# Substitutions in a nanobody directed at a Sporomusaceae phosphoesterase

The target is a phosphoesterase from Sporomusaceae.

Target sequence: MKKIGVISDTHGRGIMVNQAVKALPDMDLWLHAGDNSQDIRFFEGLTTVPVVAAAGNCDGYHATAKLDEFLTVEGKSIWLTHGHRYEVKYGTRELIEKAHNLAVDIVIYGHSHIPDITWEGDLLVLNPGSAGFPRGNVPTCALLVIDQGKVTAQIIDIR

Starting nanobody, numbered sequentially along the chain: EVQLVESGGGLVQAGGSLRLSCAASGSISDIGLMRWYRQAPGKQRELVASIFSRGNTEYVDSVKGRFTISRDNAENTLYLQMNSLKPEDTAVYYCWDVRLGDGLKEYWGQGTQVTVSS

All structures and binding effects here are computed rather than measured, and they may be mistaken.

## Trial 1: G to R at position 32

With G to R at position 32, in the binder's CDR1, predicted affinity comes out far behind that of the reference, initially the starting design. G32 only grazes target F70, and the arginine variant has no reliable pose. A long, charged side chain may not fit where glycine has none. The substitution is dropped.

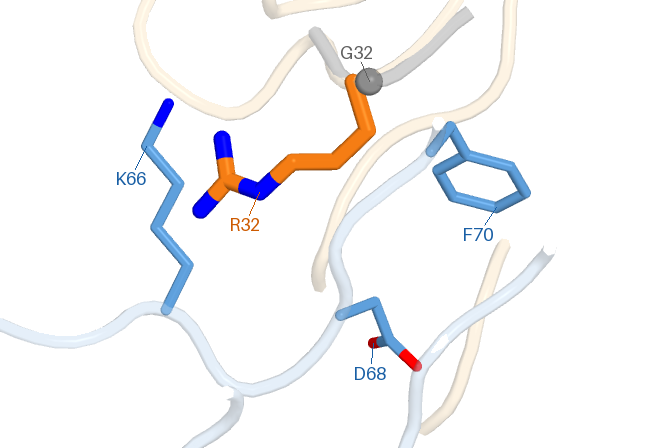
G to R at position 32 near target K66, D68 and F70, with the old side chain gray, the new one orange and target residues blue. These views use one predicted model apiece and draw its polar contacts as dashes; a bond that most other predictions lack is treated as absent in the text.

## Trial 2: L to P at position 104

Predicted binding strength for L to P at position 104, in CDR3, is much lower than for the reference. Binder L104 packs against target D68, F70, W79 and K98 and makes a backbone hydrogen bond to K98. Proline has less reach, lacks an amide hydrogen and constrains the loop, so it could disturb both roles. Its pose is uncertain, and L104 stays.

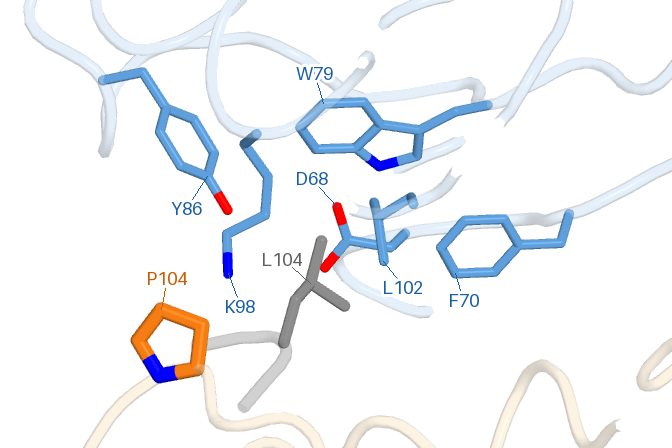
L to P at position 104, overlaid on the reference pose, with target D68, F70, W79 and K98.

## Trial 3: E to N at position 58, L to Y at position 104

Relative to the reference, E to N at position 58 with L to Y at position 104 greatly weakens the predicted association. Binder E58, in CDR2, hydrogen-bonds to target T72 and rests against T72 and G75. Asparagine shortens and neutralizes it, while tyrosine brings a large ring to the leucine's site. No dependable pose emerges, and neither substitution is kept.

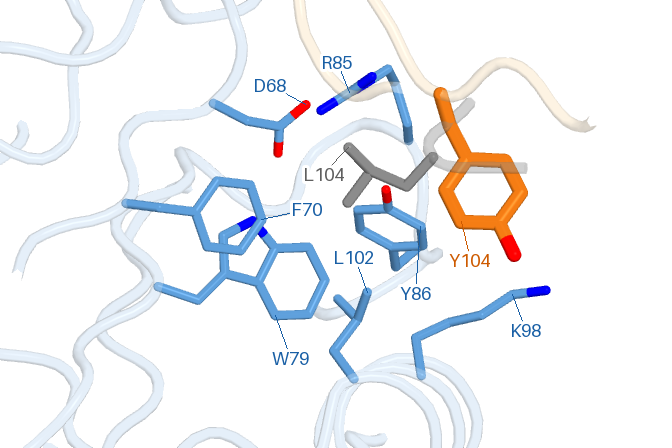
L to Y at position 104, with target F70, W79, Y86 and K98.

## Trial 4: E to N at position 58, L to N at position 104

Once E to N at position 58 and L to N at position 104 are introduced, the modelled interaction weakens sharply, leaving the pose unresolved. A polar amide probably replaces leucine poorly against target F70 and W79. Because this trial shares binder N58 with the previous one, neither isolates the effect of position 104. The reference stands.

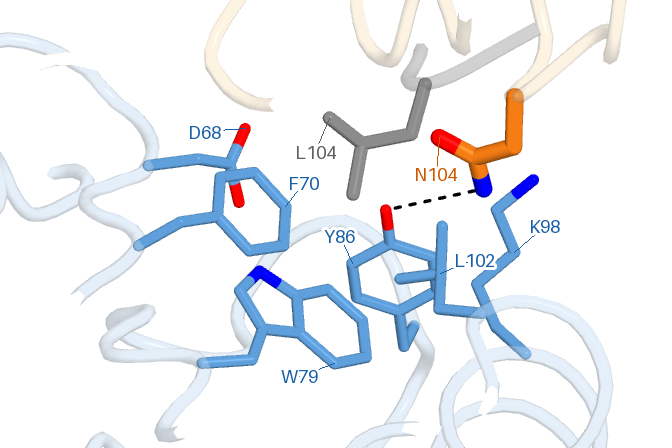
L to N at position 104, with target D68, F70, W79 and K98.

## Trial 5: L to V at position 100

With L to V at position 100, in CDR3, the complex is predicted to be more tightly bound. Valine packs against target D68 as leucine does, and binder S53 gains packing against target F70. The shorter, branched side chain may let the loops settle better, although the local contacts do not explain the gain. This variant becomes the reference.

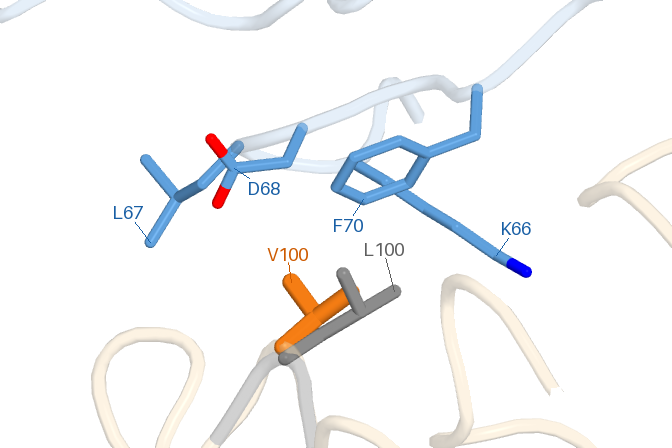
L to V at position 100, with target K66, L67, D68 and F70.

## Trial 6: L to V at position 33, K to R at position 105

Under L to V at position 33 and K to R at position 105, computed affinity moves steeply downward. Binder L33, in CDR1, lies against target F70, while binder K105, in CDR3, only brushes target K98. Valine may fall short of the ring, but without a trustworthy pose or separate variants the cause is open. Both substitutions are discarded.

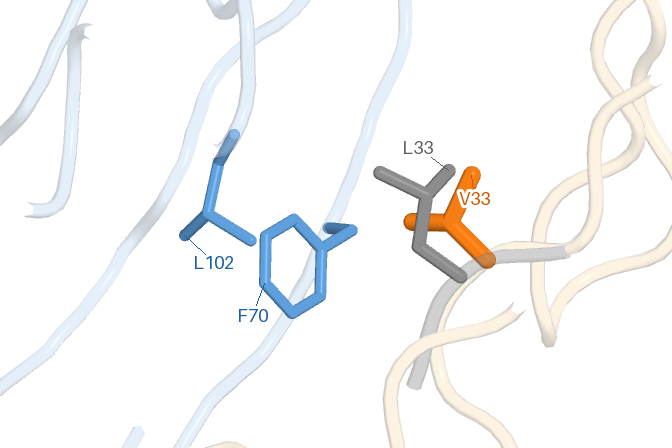
L to V at position 33, with target F70 and L102.

## Trial 7: R to Y at position 35

The predicted affinity of the variant with R to Y at position 35 comes out far behind the reference. Binder R35, in CDR1, hydrogen-bonds to the backbone of target L102 and A103, where a helix gives way to a loop. Arginine's flexible, multiple-donor side chain suits backbone carbonyls, an arrangement tyrosine probably cannot reproduce. The variant cannot be placed reliably, and R35 stays.

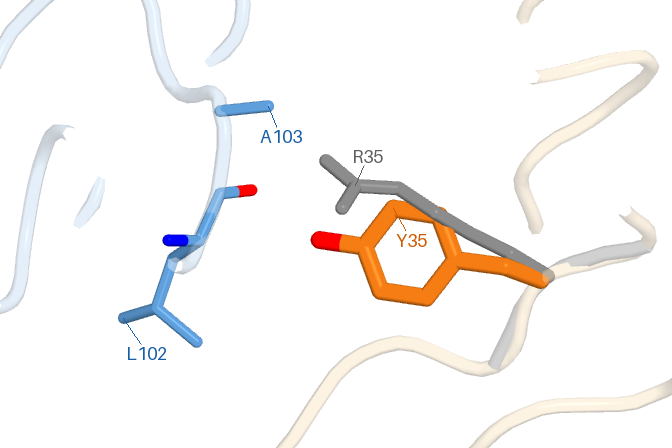
R to Y at position 35, overlaid on the reference pose, with target L102 and A103.

## Trial 8: R to W at position 54

Modelled binding strength for R to W at position 54, in CDR2, is far below that of the reference. Binder R54 packs on target V52; its salt bridge to target E69 in the starting design is not evident in the current reference. Tryptophan's rigid double ring may be hard to accommodate, though the uncertain pose leaves this unconfirmed. It is not retained.

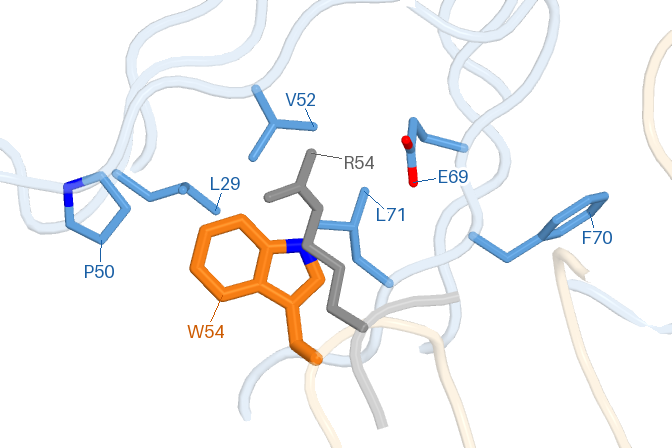
R to W at position 54, with target V52, E69, F70 and L71.

## Trial 9: R to H at position 35, R to E at position 54

Relative to the reference, R to H at position 35 with R to E at position 54 severely weakens the computed association. Histidine may not reach the target backbone at L102 and A103, and glutamate puts a negative charge near target E69. Either could account for a variant that has no settled pose. Both arginines remain.

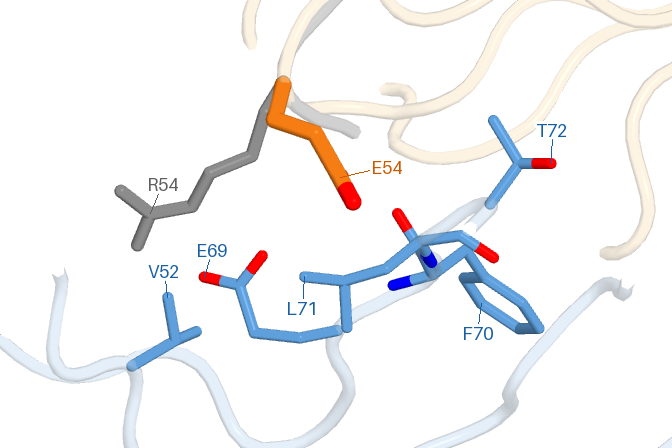
R to E at position 54, overlaid on the reference pose, with target V52, E69 and L71.

## Trial 10: E to R at position 58, K to G at position 105

Once E to R at position 58 and K to G at position 105 are introduced, the predicted interaction weakens greatly. Arginine replaces the hydrogen-bond acceptor facing target T72 with a longer, positive donor. Glycine removes little direct contact but may loosen CDR3. The pose is unreliable and the effects cannot be separated, so the reference is unchanged.

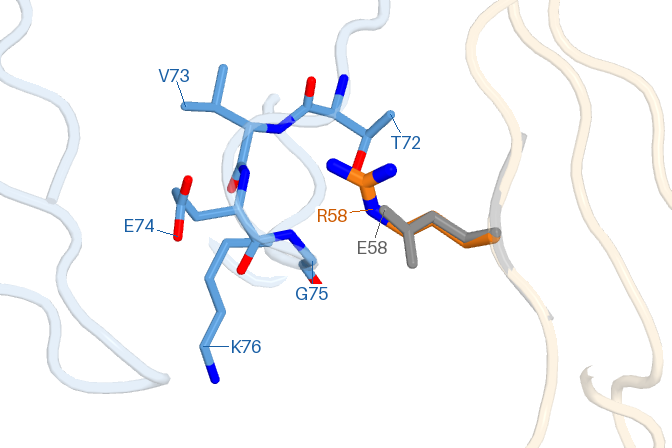
E to R at position 58, overlaid on the reference pose, with target T72, E74 and G75.

## Trial 11: F to S at position 52, E to F at position 58

With F to S at position 52 and E to F at position 58, the modelled complex seems much more loosely bound. Binder F52, in CDR2, covers target strand residues F70, L71, T72 and S77. Serine offers little of that surface, and phenylalanine at 58 cannot hydrogen-bond to T72 through its side chain. No clear pose results, and both are dropped.

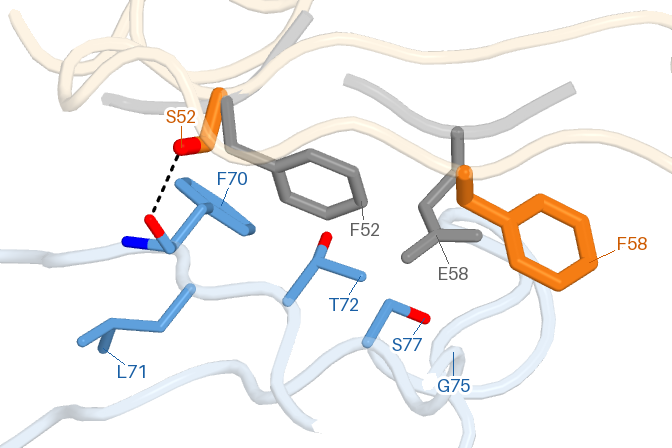
F to S at position 52 and E to F at position 58, with target F70, L71, T72, G75 and S77.

## Trial 12: S to A at position 53, E to Y at position 58

Under S to A at position 53 and E to Y at position 58, expected affinity falls a long way. Binder S53 packs on target F70 and hydrogen-bonds to its backbone through both main chain and side chain. Alanine lacks the hydroxyl, while tyrosine replaces the carboxylate beside target T72 with a bulky ring. Either may unsettle CDR2, but the pose is too uncertain to tell. Neither is kept.

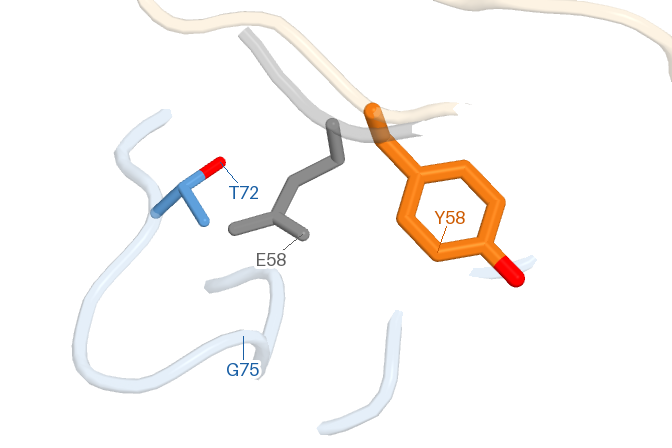
E to Y at position 58, with target T72 and G75.

## Trial 13: F to Y at position 52, R to G at position 54

Predicted affinity with F to Y at position 52 and R to G at position 54 comes out behind the reference. Tyrosine keeps the packing on target F70, L71, T72 and S77, but glycine gives up target V52 and makes no steady contact. Binder S53 also loses its packing and main-chain hydrogen bond with F70. This suggests a loosened loop, though either substitution could contribute. The reference holds.

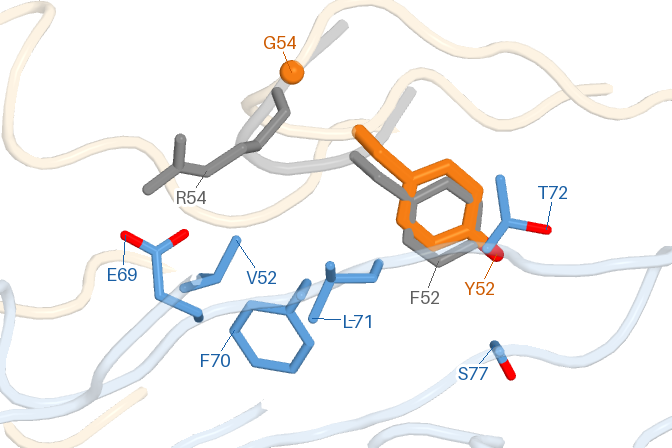
F to Y at position 52 and R to G at position 54, with target V52, E69, F70, L71, T72 and S77.

## Trial 14: R to N at position 54, K to G at position 105

Computed binding strength for R to N at position 54 with K to G at position 105 is lower than for the reference. Asparagine loses touch with target V52, and binder S53 no longer packs on target F70. Binder G105, like the lysine, scarcely meets target K98, while binder E106 gains a salt bridge to it. That gain apparently does not offset the lost packing, and the pair is set aside.

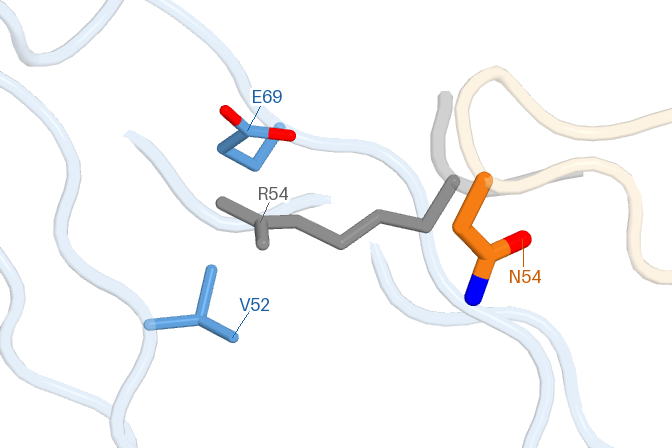
R to N at position 54, with target V52 and E69.

## Trial 15: R to K at position 35, L to I at position 104

Relative to the reference, R to K at position 35 with L to I at position 104 greatly weakens the predicted association. Lysine keeps the charge but not the broad donor group presented to target L102 and A103. Isoleucine stays hydrophobic but branches differently beside target F70 and W79. Exact shape may matter at one or both sites, although no dependable pose shows which. Neither is carried forward.

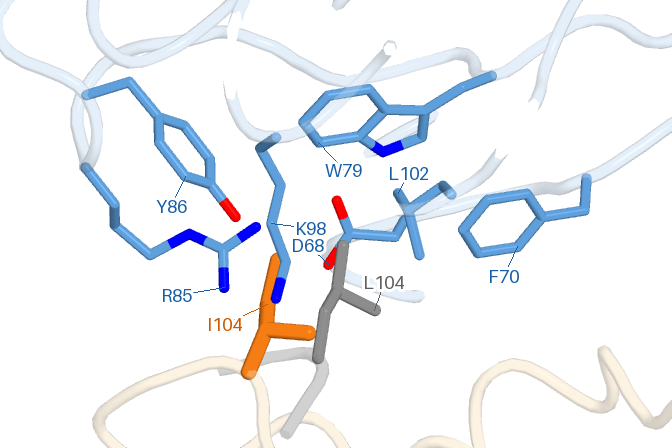
L to I at position 104, overlaid on the reference pose, with target D68, F70, W79 and K98.

## Trial 16: R to F at position 54, E to D at position 58

Once R to F at position 54 and E to D at position 58 are introduced, the predicted interaction strengthens. Phenylalanine keeps the contact with target V52 and extends it to E69 and L71. A single ring plausibly fits this partly nonpolar patch better than tryptophan's larger frame. Aspartate preserves the hydrogen bond and packing with target T72 while giving up G75. Neither substitution is tested alone, and together they become the reference.

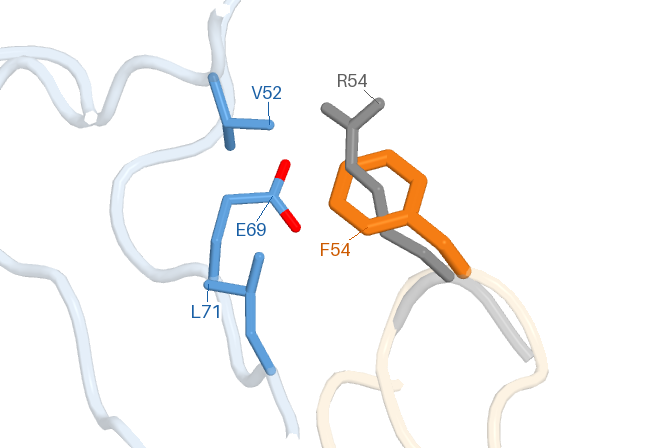
R to F at position 54, with target V52, E69 and L71.

## The resulting design and the target's preferences

The best design overall carries L to V at position 100, R to F at position 54 and E to D at position 58. It is predicted to bind far better than the starting design, with a confidently modelled interface.

Final sequence: EVQLVESGGGLVQAGGSLRLSCAASGSISDIGLMRWYRQAPGKQRELVASIFSFGNTDYVDSVKGRFTISRDNAENTLYLQMNSLKPEDTAVYYCWDVRVGDGLKEYWGQGTQVTVSS

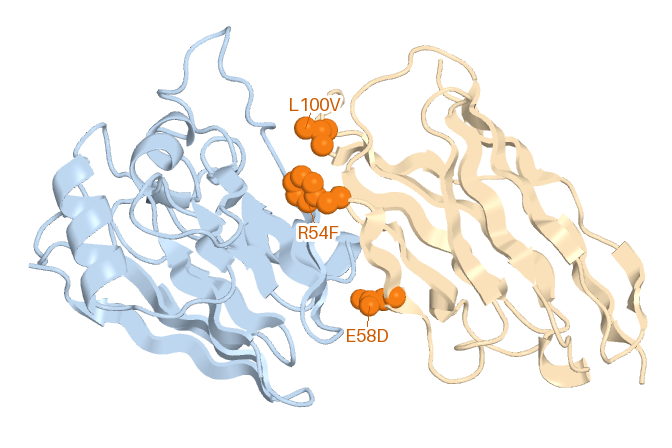
The whole final complex, with the target pale blue, the binder pale orange and side chains that differ from the start as orange spheres.

The predictions favor a binder that surrounds target F70 with hydrophobic side chains, here L33, F52, V98 and L104. Binder W96 and V98 cover target L102, and a compact valine at position 100 suits the target loop at L67 and D68.

Along the target strand from E69 to T72, they favor an aromatic ring at binder position 52, serine at 53 for hydrogen bonds to E69 and the F70 backbone, phenylalanine at 54, and an acidic residue at 58 facing T72. The evidence for these choices comes from paired substitutions. At the target helix, binder R35 and the backbone of L104 supply the hydrogen bonds.

The clearest things to avoid, each tested alone, are arginine at binder position 32, tyrosine at 35, tryptophan at 54 and proline at 104. Paired trials also caution against short or acidic side chains at 54, losing the carboxylate at 58, and even conservative replacements of L33, R35 or L104.